A tryptophan near the C-terminus, with its broad aromatic ring, was the most distinctive residue of this site on the regulatory protein BlaI from Eubacteriales. The binder was a helical miniprotein of 84 residues.

Target sequence: MIKNLTEAESAIMKKIWELNSPVTSSVLMGYFSEERGWKSQTVSTFLSRLVKKGFLSVKRCGAANEYTAVISESAYEQAGAREVIDRLYNGSVKNMIASLADCGAISDEEMDELKNWFSKR

Starting binder: SDEEEEALYAVDLEDEDDMRAAIQEARDAGDPEGAEMLAALYLLFKEAGGDTLIKRIFRKAVAAVMRRVRRKRREREEEERRRR

Here is the predicted structure of the unmutated complex.
């Protein structure tokens, strides 16, 4: 189960996903000092939280830490998408599809195909 | 005809930019439920994989939501015109 990211944590993950892993702490600290005015200690704290949440792994390489994304951007987006689908699937999407069928947008045969498709999931 | 209406309101679900624009259009029209429906339908479309029949059904559903979104937009524009 993939944990939620705060806005700050999401910003760091987006940058790491843009860069080729592994990424050093000094690269991230330089970027976020310029972009956000964050001090090195602040970036280090967020990186530690991301490791604890399971988004990054860390390895000490010489005098610096190297961070590798454990969860890809596509995997994170897919997990978020599945949570939305699960919430809507139990109520809103089912009601919406039924409403579309009532107004003739989806035929009875098409509704049966949807039922079969949903039952196999 | 039904085919002409589907084409008029068609959104290319294979095109992420097209889907994002459709979602934003729903938000701008004051239809946040429609925006949520479009986002969910886009995700379900991706889940359908190679099932061409299911994908066609989702395209029809998106077109129907877009018809509602654009009707709400027109109604808002008419109301704003009356206020002047």

Nothing here was measured: the structures were computed, and each effect on binding was judged from a model's assessment of the predicted interface. Every variant was made from, and compared with, the best design so far, called the baseline. The first baseline was the starting binder, which could not be placed reliably on the target.

## Variant 1: A48L, F58Y and K60H

Together, A48L, F58Y and K60H were predicted to weaken binding. They enlarged a side chain on binder helix 3 and, on helix 4, added a hydroxyl and exchanged a lysine for a mostly neutral ring. Neither design had a dependable pose, so contacts could not explain the loss.

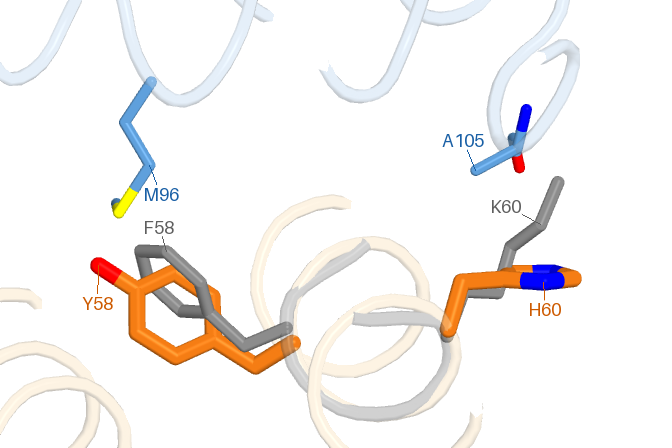
K60H and F58Y near target M96 and A105, with the old binder overlaid on the new pose, old side chains in gray, new ones in orange and target residues in blue. These views use one predicted model apiece and draw its polar contacts as dashes; the text follows the consensus of the predictions, so the two can differ.

## Variant 2: I54G

The replacement I54G, in binder helix 4, lowered predicted binding. Glycine offers no side chain for packing and tends to destabilize helices. Either effect may have mattered, but the binder's placement remained uncertain.

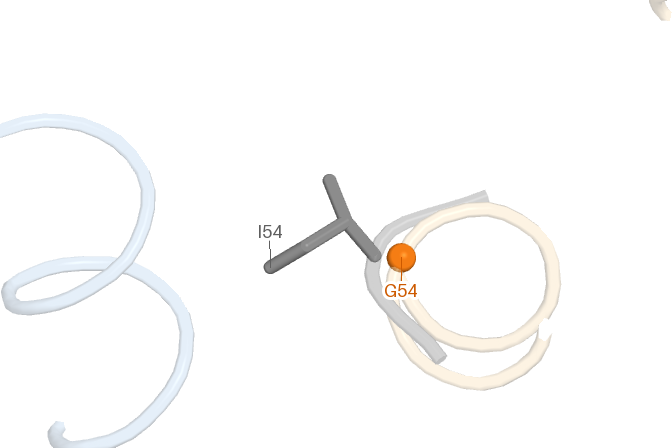
I54G, with the old binder overlaid on the new pose and no target residue near enough to draw.

## Variant 3: E36A, I57M and F58R

Weaker binding was predicted for E36A, I57M and F58R combined. Binder helix 3 lost a negative charge, while helix 4 gained a flexible methionine and traded an aromatic ring for a positive charge. No reliable pose emerged, and no single replacement could be blamed.

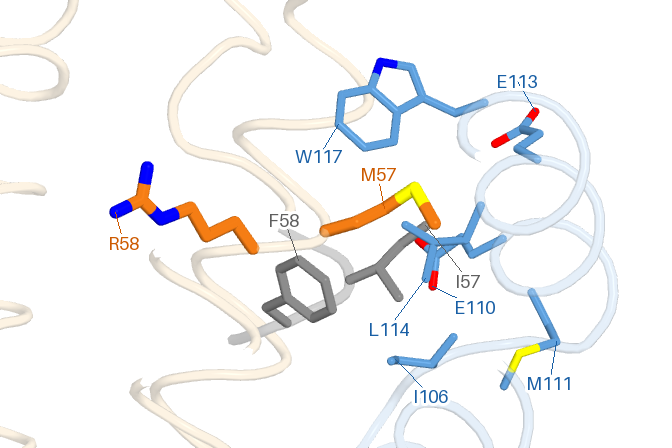
I57M and F58R beside target I106, E110, M111, E113, L114 and W117.

## Variant 4: L44P, A48L and K60Y

The set L44P, A48L and K60Y was predicted to weaken binding. Proline lacks the backbone hydrogen-bond donor that a helix uses, so it may have distorted binder helix 3. With three simultaneous changes and no trustworthy contacts, that remained a conjecture.

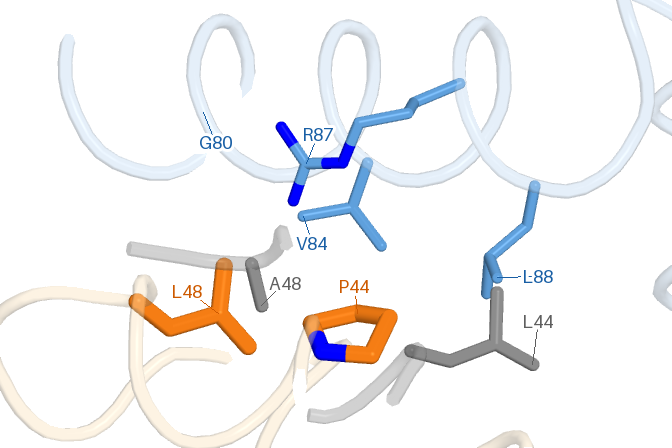
L44P and A48L near target G80, V84, R87 and L88, with the old binder overlaid on the new pose.

## Variant 5: E36F

E36F, on binder helix 3, was predicted to strengthen binding greatly. The binder now took a defined position, with its F36 lying against target Y76 and G80. A glycine leaves a hollow on a helix surface, and a flat, nonpolar ring probably suited that hollow and the adjacent tyrosine better than a charged glutamate did. This variant became the baseline.

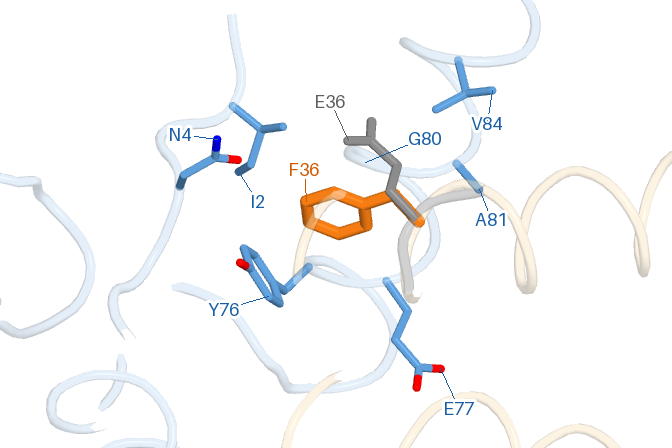
E36F among target residues including Y76, E77, G80, A81 and V84, with the old binder overlaid on the new pose.

## Variant 6: M37L

Predicted binding fell sharply with M37L. On binder helix 3, methionine had touched target V84, whereas leucine met target L100. Binder R27 gained packing against target E73, but binder Q24 left target K14. Leucine is branched and less adaptable than methionine, and it may have fitted poorly in this particular arrangement of the two proteins.

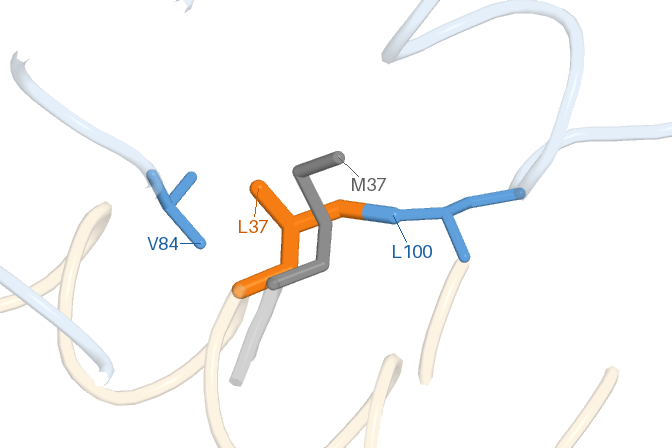
M37L with target V84 and L100.

## Variant 7: F58M

F58M, in binder helix 4, was predicted to weaken binding markedly. The phenylalanine had rested against target L114 and W117, and methionine kept only the tryptophan contact. Both side chains are hydrophobic, so the breadth and rigidity of the ring probably mattered for covering this patch.

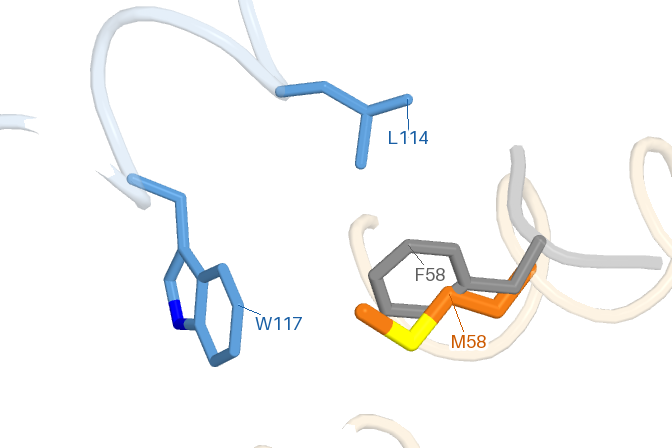
F58M with target L114 and W117.

## Variant 8: F36L, E47A and F58A

Combining F36L, E47A and F58A reduced predicted binding. The binder shifted, and its residue 36 moved from target Y76 and G80 to L88 and Y89. Binder residue 47 exchanged a salt bridge with target R121 for packing against E77 and W117, while binder A58 made no lasting contact. Binder R27 also lost its salt bridges to target E73 and E77. New hydrophobic contacts along helix 3 apparently did not compensate, although the three replacements could not be judged separately.

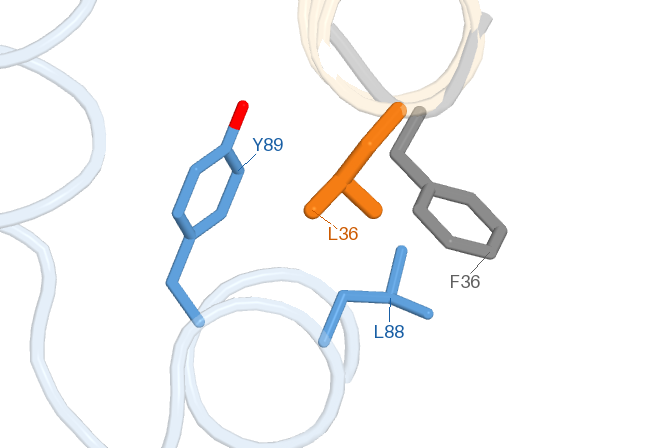
F36L near target L88 and Y89, with the old binder overlaid on the new pose.

## Variant 9: R76D

R76D left predicted binding essentially unchanged. The arginine, far along binder helix 4, had formed a salt bridge with target E7, and the aspartate found no consistent partner. Water competes well for exposed charges, which may be why this pair counted for little. The replacement was not kept.

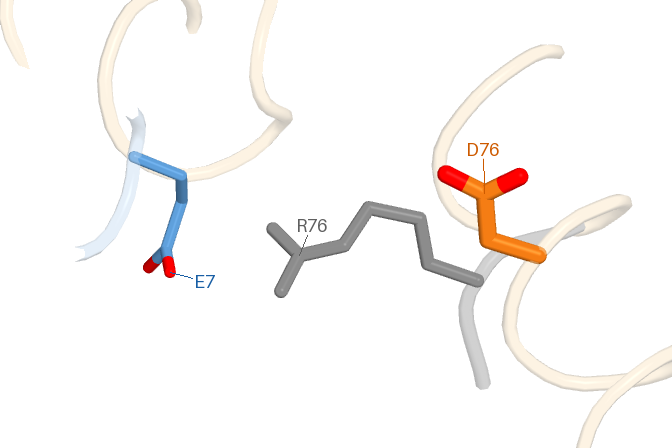
R76D with target E7.

## Variant 10: L44E

With L44E, on binder helix 3, binding was predicted to weaken. Leucine had nestled against target I85, W117 and F118. Glutamate still touched I85 and F118 and formed a hydrogen bond to W117, but that bond probably did not repay the cost of moving a charge from water into nonpolar surroundings.

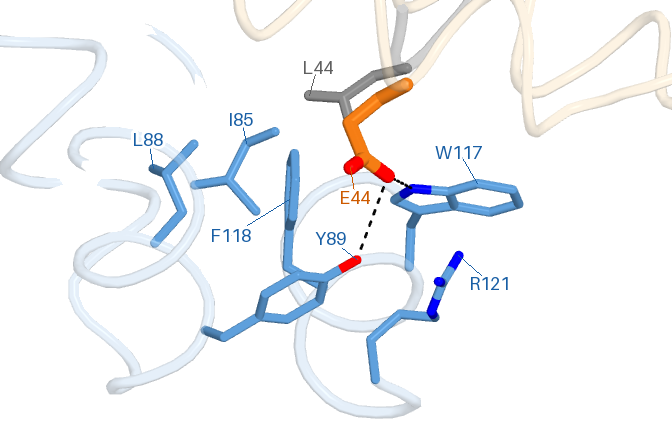
L44E among target I85, L88, Y89, W117, F118 and R121.

## Variant 11: G30Y

A large loss of binding was predicted for G30Y. This glycine, in a binder loop, had only grazed target E7. Tyrosine packed against target E7 and A11, while binder Q24 lost its contact with target K14. The loop may have needed glycine's backbone freedom, or the added bulk may have nudged the neighboring helix.

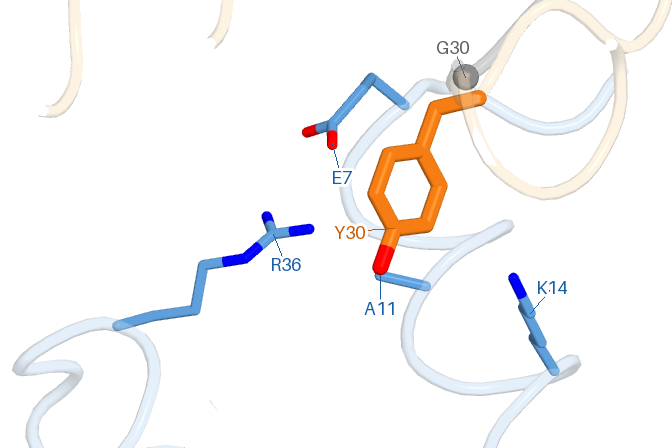
G30Y near target E7, A11, K14 and R36, with the old binder overlaid on the new pose.

## Variant 12: L44F

L44F was predicted to weaken binding severely. Where leucine had fitted against target I85, W117 and F118, phenylalanine left the whole binder without a reliable placement. Taken with L44E, this suggested that the position needed a side chain both nonpolar and moderate in size.

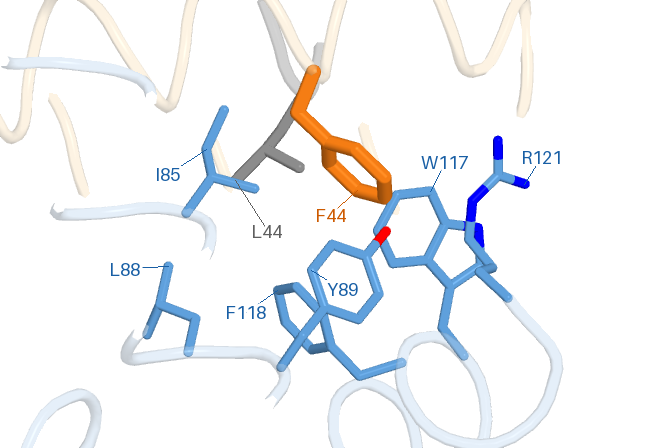
L44F overlaid on the earlier design's pose, near target I85, L88, Y89, W117, F118 and R121.

## Variant 13: R27K, I57Q and K60N

Much weaker binding was predicted when R27K, I57Q and K60N were made together. In the baseline, binder R27 had paired with target E73 and E77, binder I57 had touched target E110 and L114, and binder K60 had formed a salt bridge with target E110. The variant had no dependable pose. Losing arginine's broad charged group, isoleucine's nonpolar surface or the charge at position 60 could each have contributed.

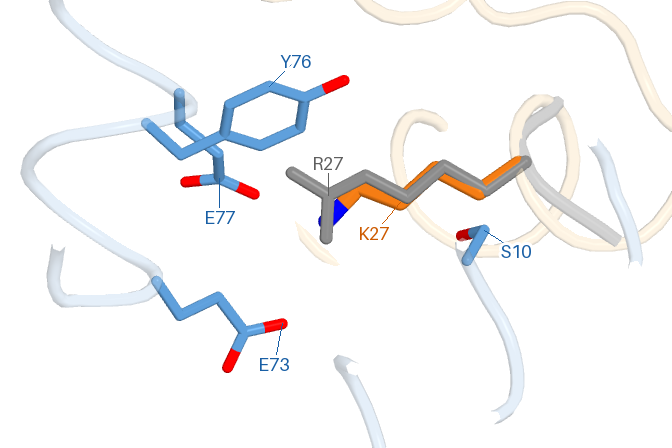
R27K overlaid on the earlier design's pose, near target S10, E73, Y76 and E77.

## Variant 14: I23K, Q24F and M37L

Together, I23K, Q24F and M37L were predicted to strengthen binding. On binder helix 2, I23 had scarcely reached target E77, whereas K23 formed a salt bridge with it. Binder F24 kept the glutamine's contact with target K14 and added W17 and E73. On helix 3, binder L37 retained target V84 and also reached M96 and L100. The pose shifted, and binder R20 gained salt bridges to target E18 and E73 as binder R27 lost its own to E73.

M37L alone had been very unfavorable, so its companions either outweighed it or produced a pose that suited leucine. All three joined E36F in the baseline.

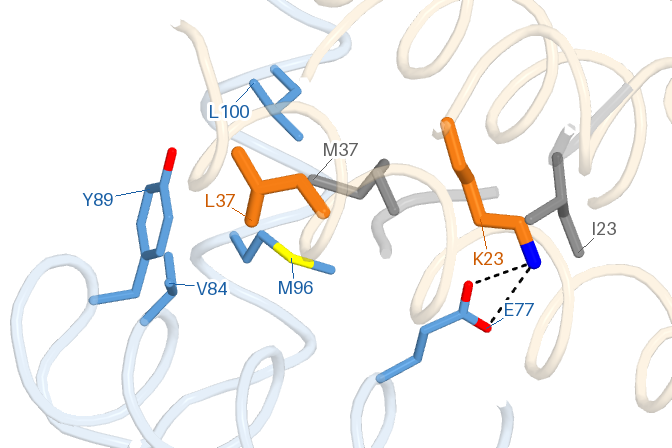
M37L and I23K with target E77, V84, Y89, M96 and L100.

## Variant 15: R27N

R27N, on binder helix 2, cut predicted binding steeply. Arginine had lain against target S10 and formed a salt bridge with E77, whereas asparagine merely brushed target E7 and S10. Nearby, binder R20 lost its bridge to target E18, and binder F24 left target W17. A short, neutral side chain probably could not hold this helix against the acidic patch.

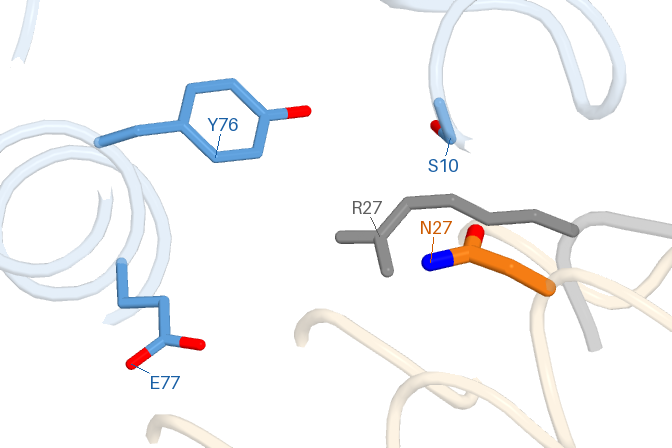
R27N with target S10, Y76 and E77.

## Variant 16: A10G

Stronger binding was predicted for A10G. Neither residue at this binder loop position made lasting contact with the target. Elsewhere, binder L44 and A64 gained contacts with target W117 and L100, respectively, while binder F24 and A61 lost theirs with target E73 and A101. A more flexible loop may have let the helices settle differently, but the contacts gave no direct explanation. A10G was carried into the baseline.

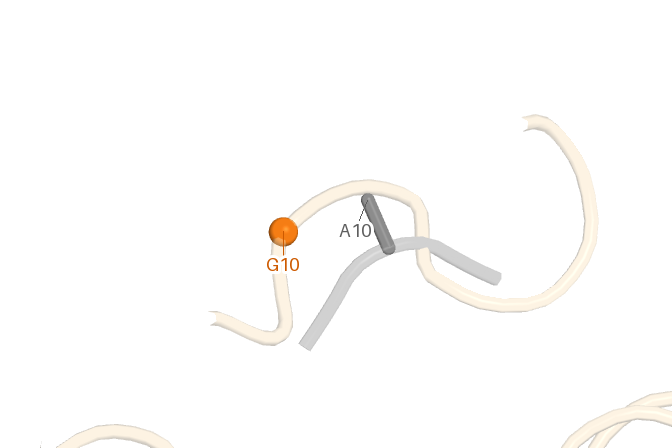
A10G, with the old binder overlaid on the new pose and no target residue close enough to show.

## Variant 17: A61L

A61L, in binder helix 4, was predicted to weaken binding. Alanine had sat against target L100, and leucine reached target I97 and I106 instead. Packing along helix 3 rearranged too, with binder L41 moving from target M96 to L100 and binder L44 losing target I97. The larger side chain may have disturbed an already close fit.

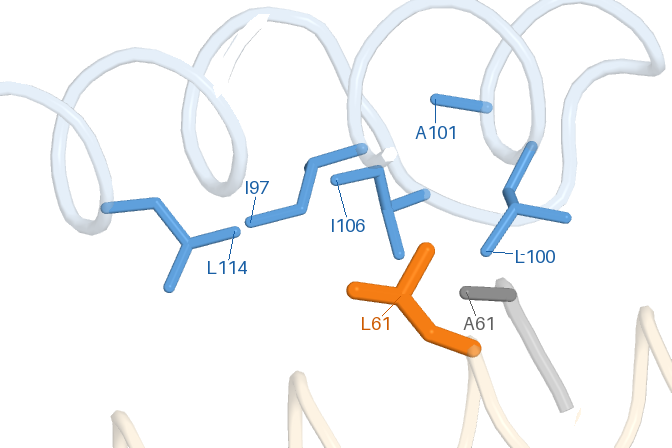
A61L among target I97, L100, A101, I106 and L114.

## Variant 18: A39Q

For A39Q, on binder helix 3, the prediction was much weaker binding. Glutamine kept alanine's contact with target E77 and added A81. However, binder R20 lost its hydrogen bond to the backbone of target K14, and binder E33 lost its packing against target V84. A longer, polar side chain was probably hard to accommodate where the helices came close.

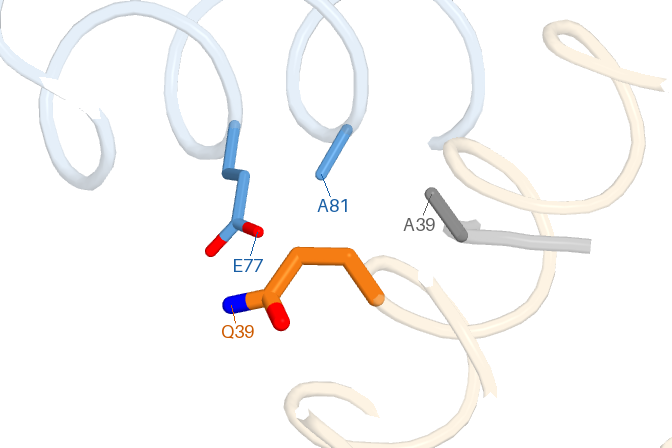
A39Q with target E77 and A81.

## The resulting design and the target's preferences

The best design overall was variant 16, carrying A10G, I23K, Q24F, E36F and M37L. Its interface was modelled with confidence, and it was predicted to bind far more strongly than the starting binder.

Final binder: SDEEEEALYGVDLEDEDDMRAAKFEARDAGDPEGAFLLAALYLLFKEAGGDTLIKRIFRKAVAAVMRRVRRKRREREEEERRRR

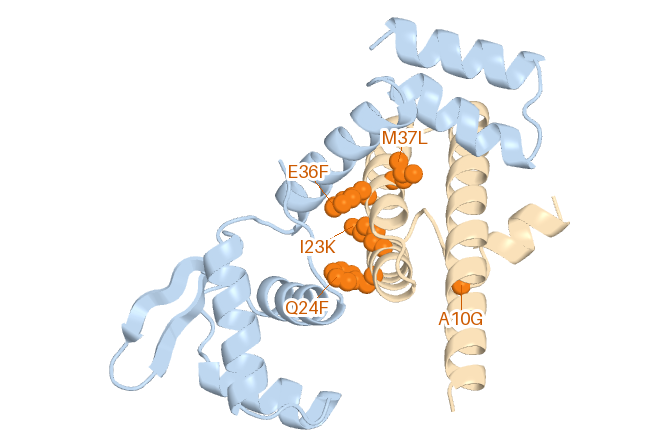
The whole final complex, with the target in pale blue, the binder in pale orange and side chains that differ from the start as orange spheres.

The predictions favored a hydrophobic center on binder helices 3 and 4. The clearest gain came from phenylalanine at binder position 36, which finally covered target Y76, E77, G80, A81 and V84. Leucine at binder position 44 and phenylalanine at 58 both met target I97 and W117, and each fared better than the single replacements tried there.

Around that center, the predictions favored long, positive side chains facing target glutamates. The best evidence was for binder R27 opposite target E77. Binder K23 and K60, like the nonpolar F24 and I57, were tested only in combinations, and binder L37 was accepted only alongside K23 and F24. Not every salt bridge mattered, as binder R76 showed.

Finally, the predictions favored small residues at several binder positions: alanine at 39 and 61, and glycine in the loops at 10 and 30. They argued against enlarging these, placing an acid or an aromatic ring at 44, removing the ring at 58, or making 27 short and neutral, even when a replacement brought new contacts of its own.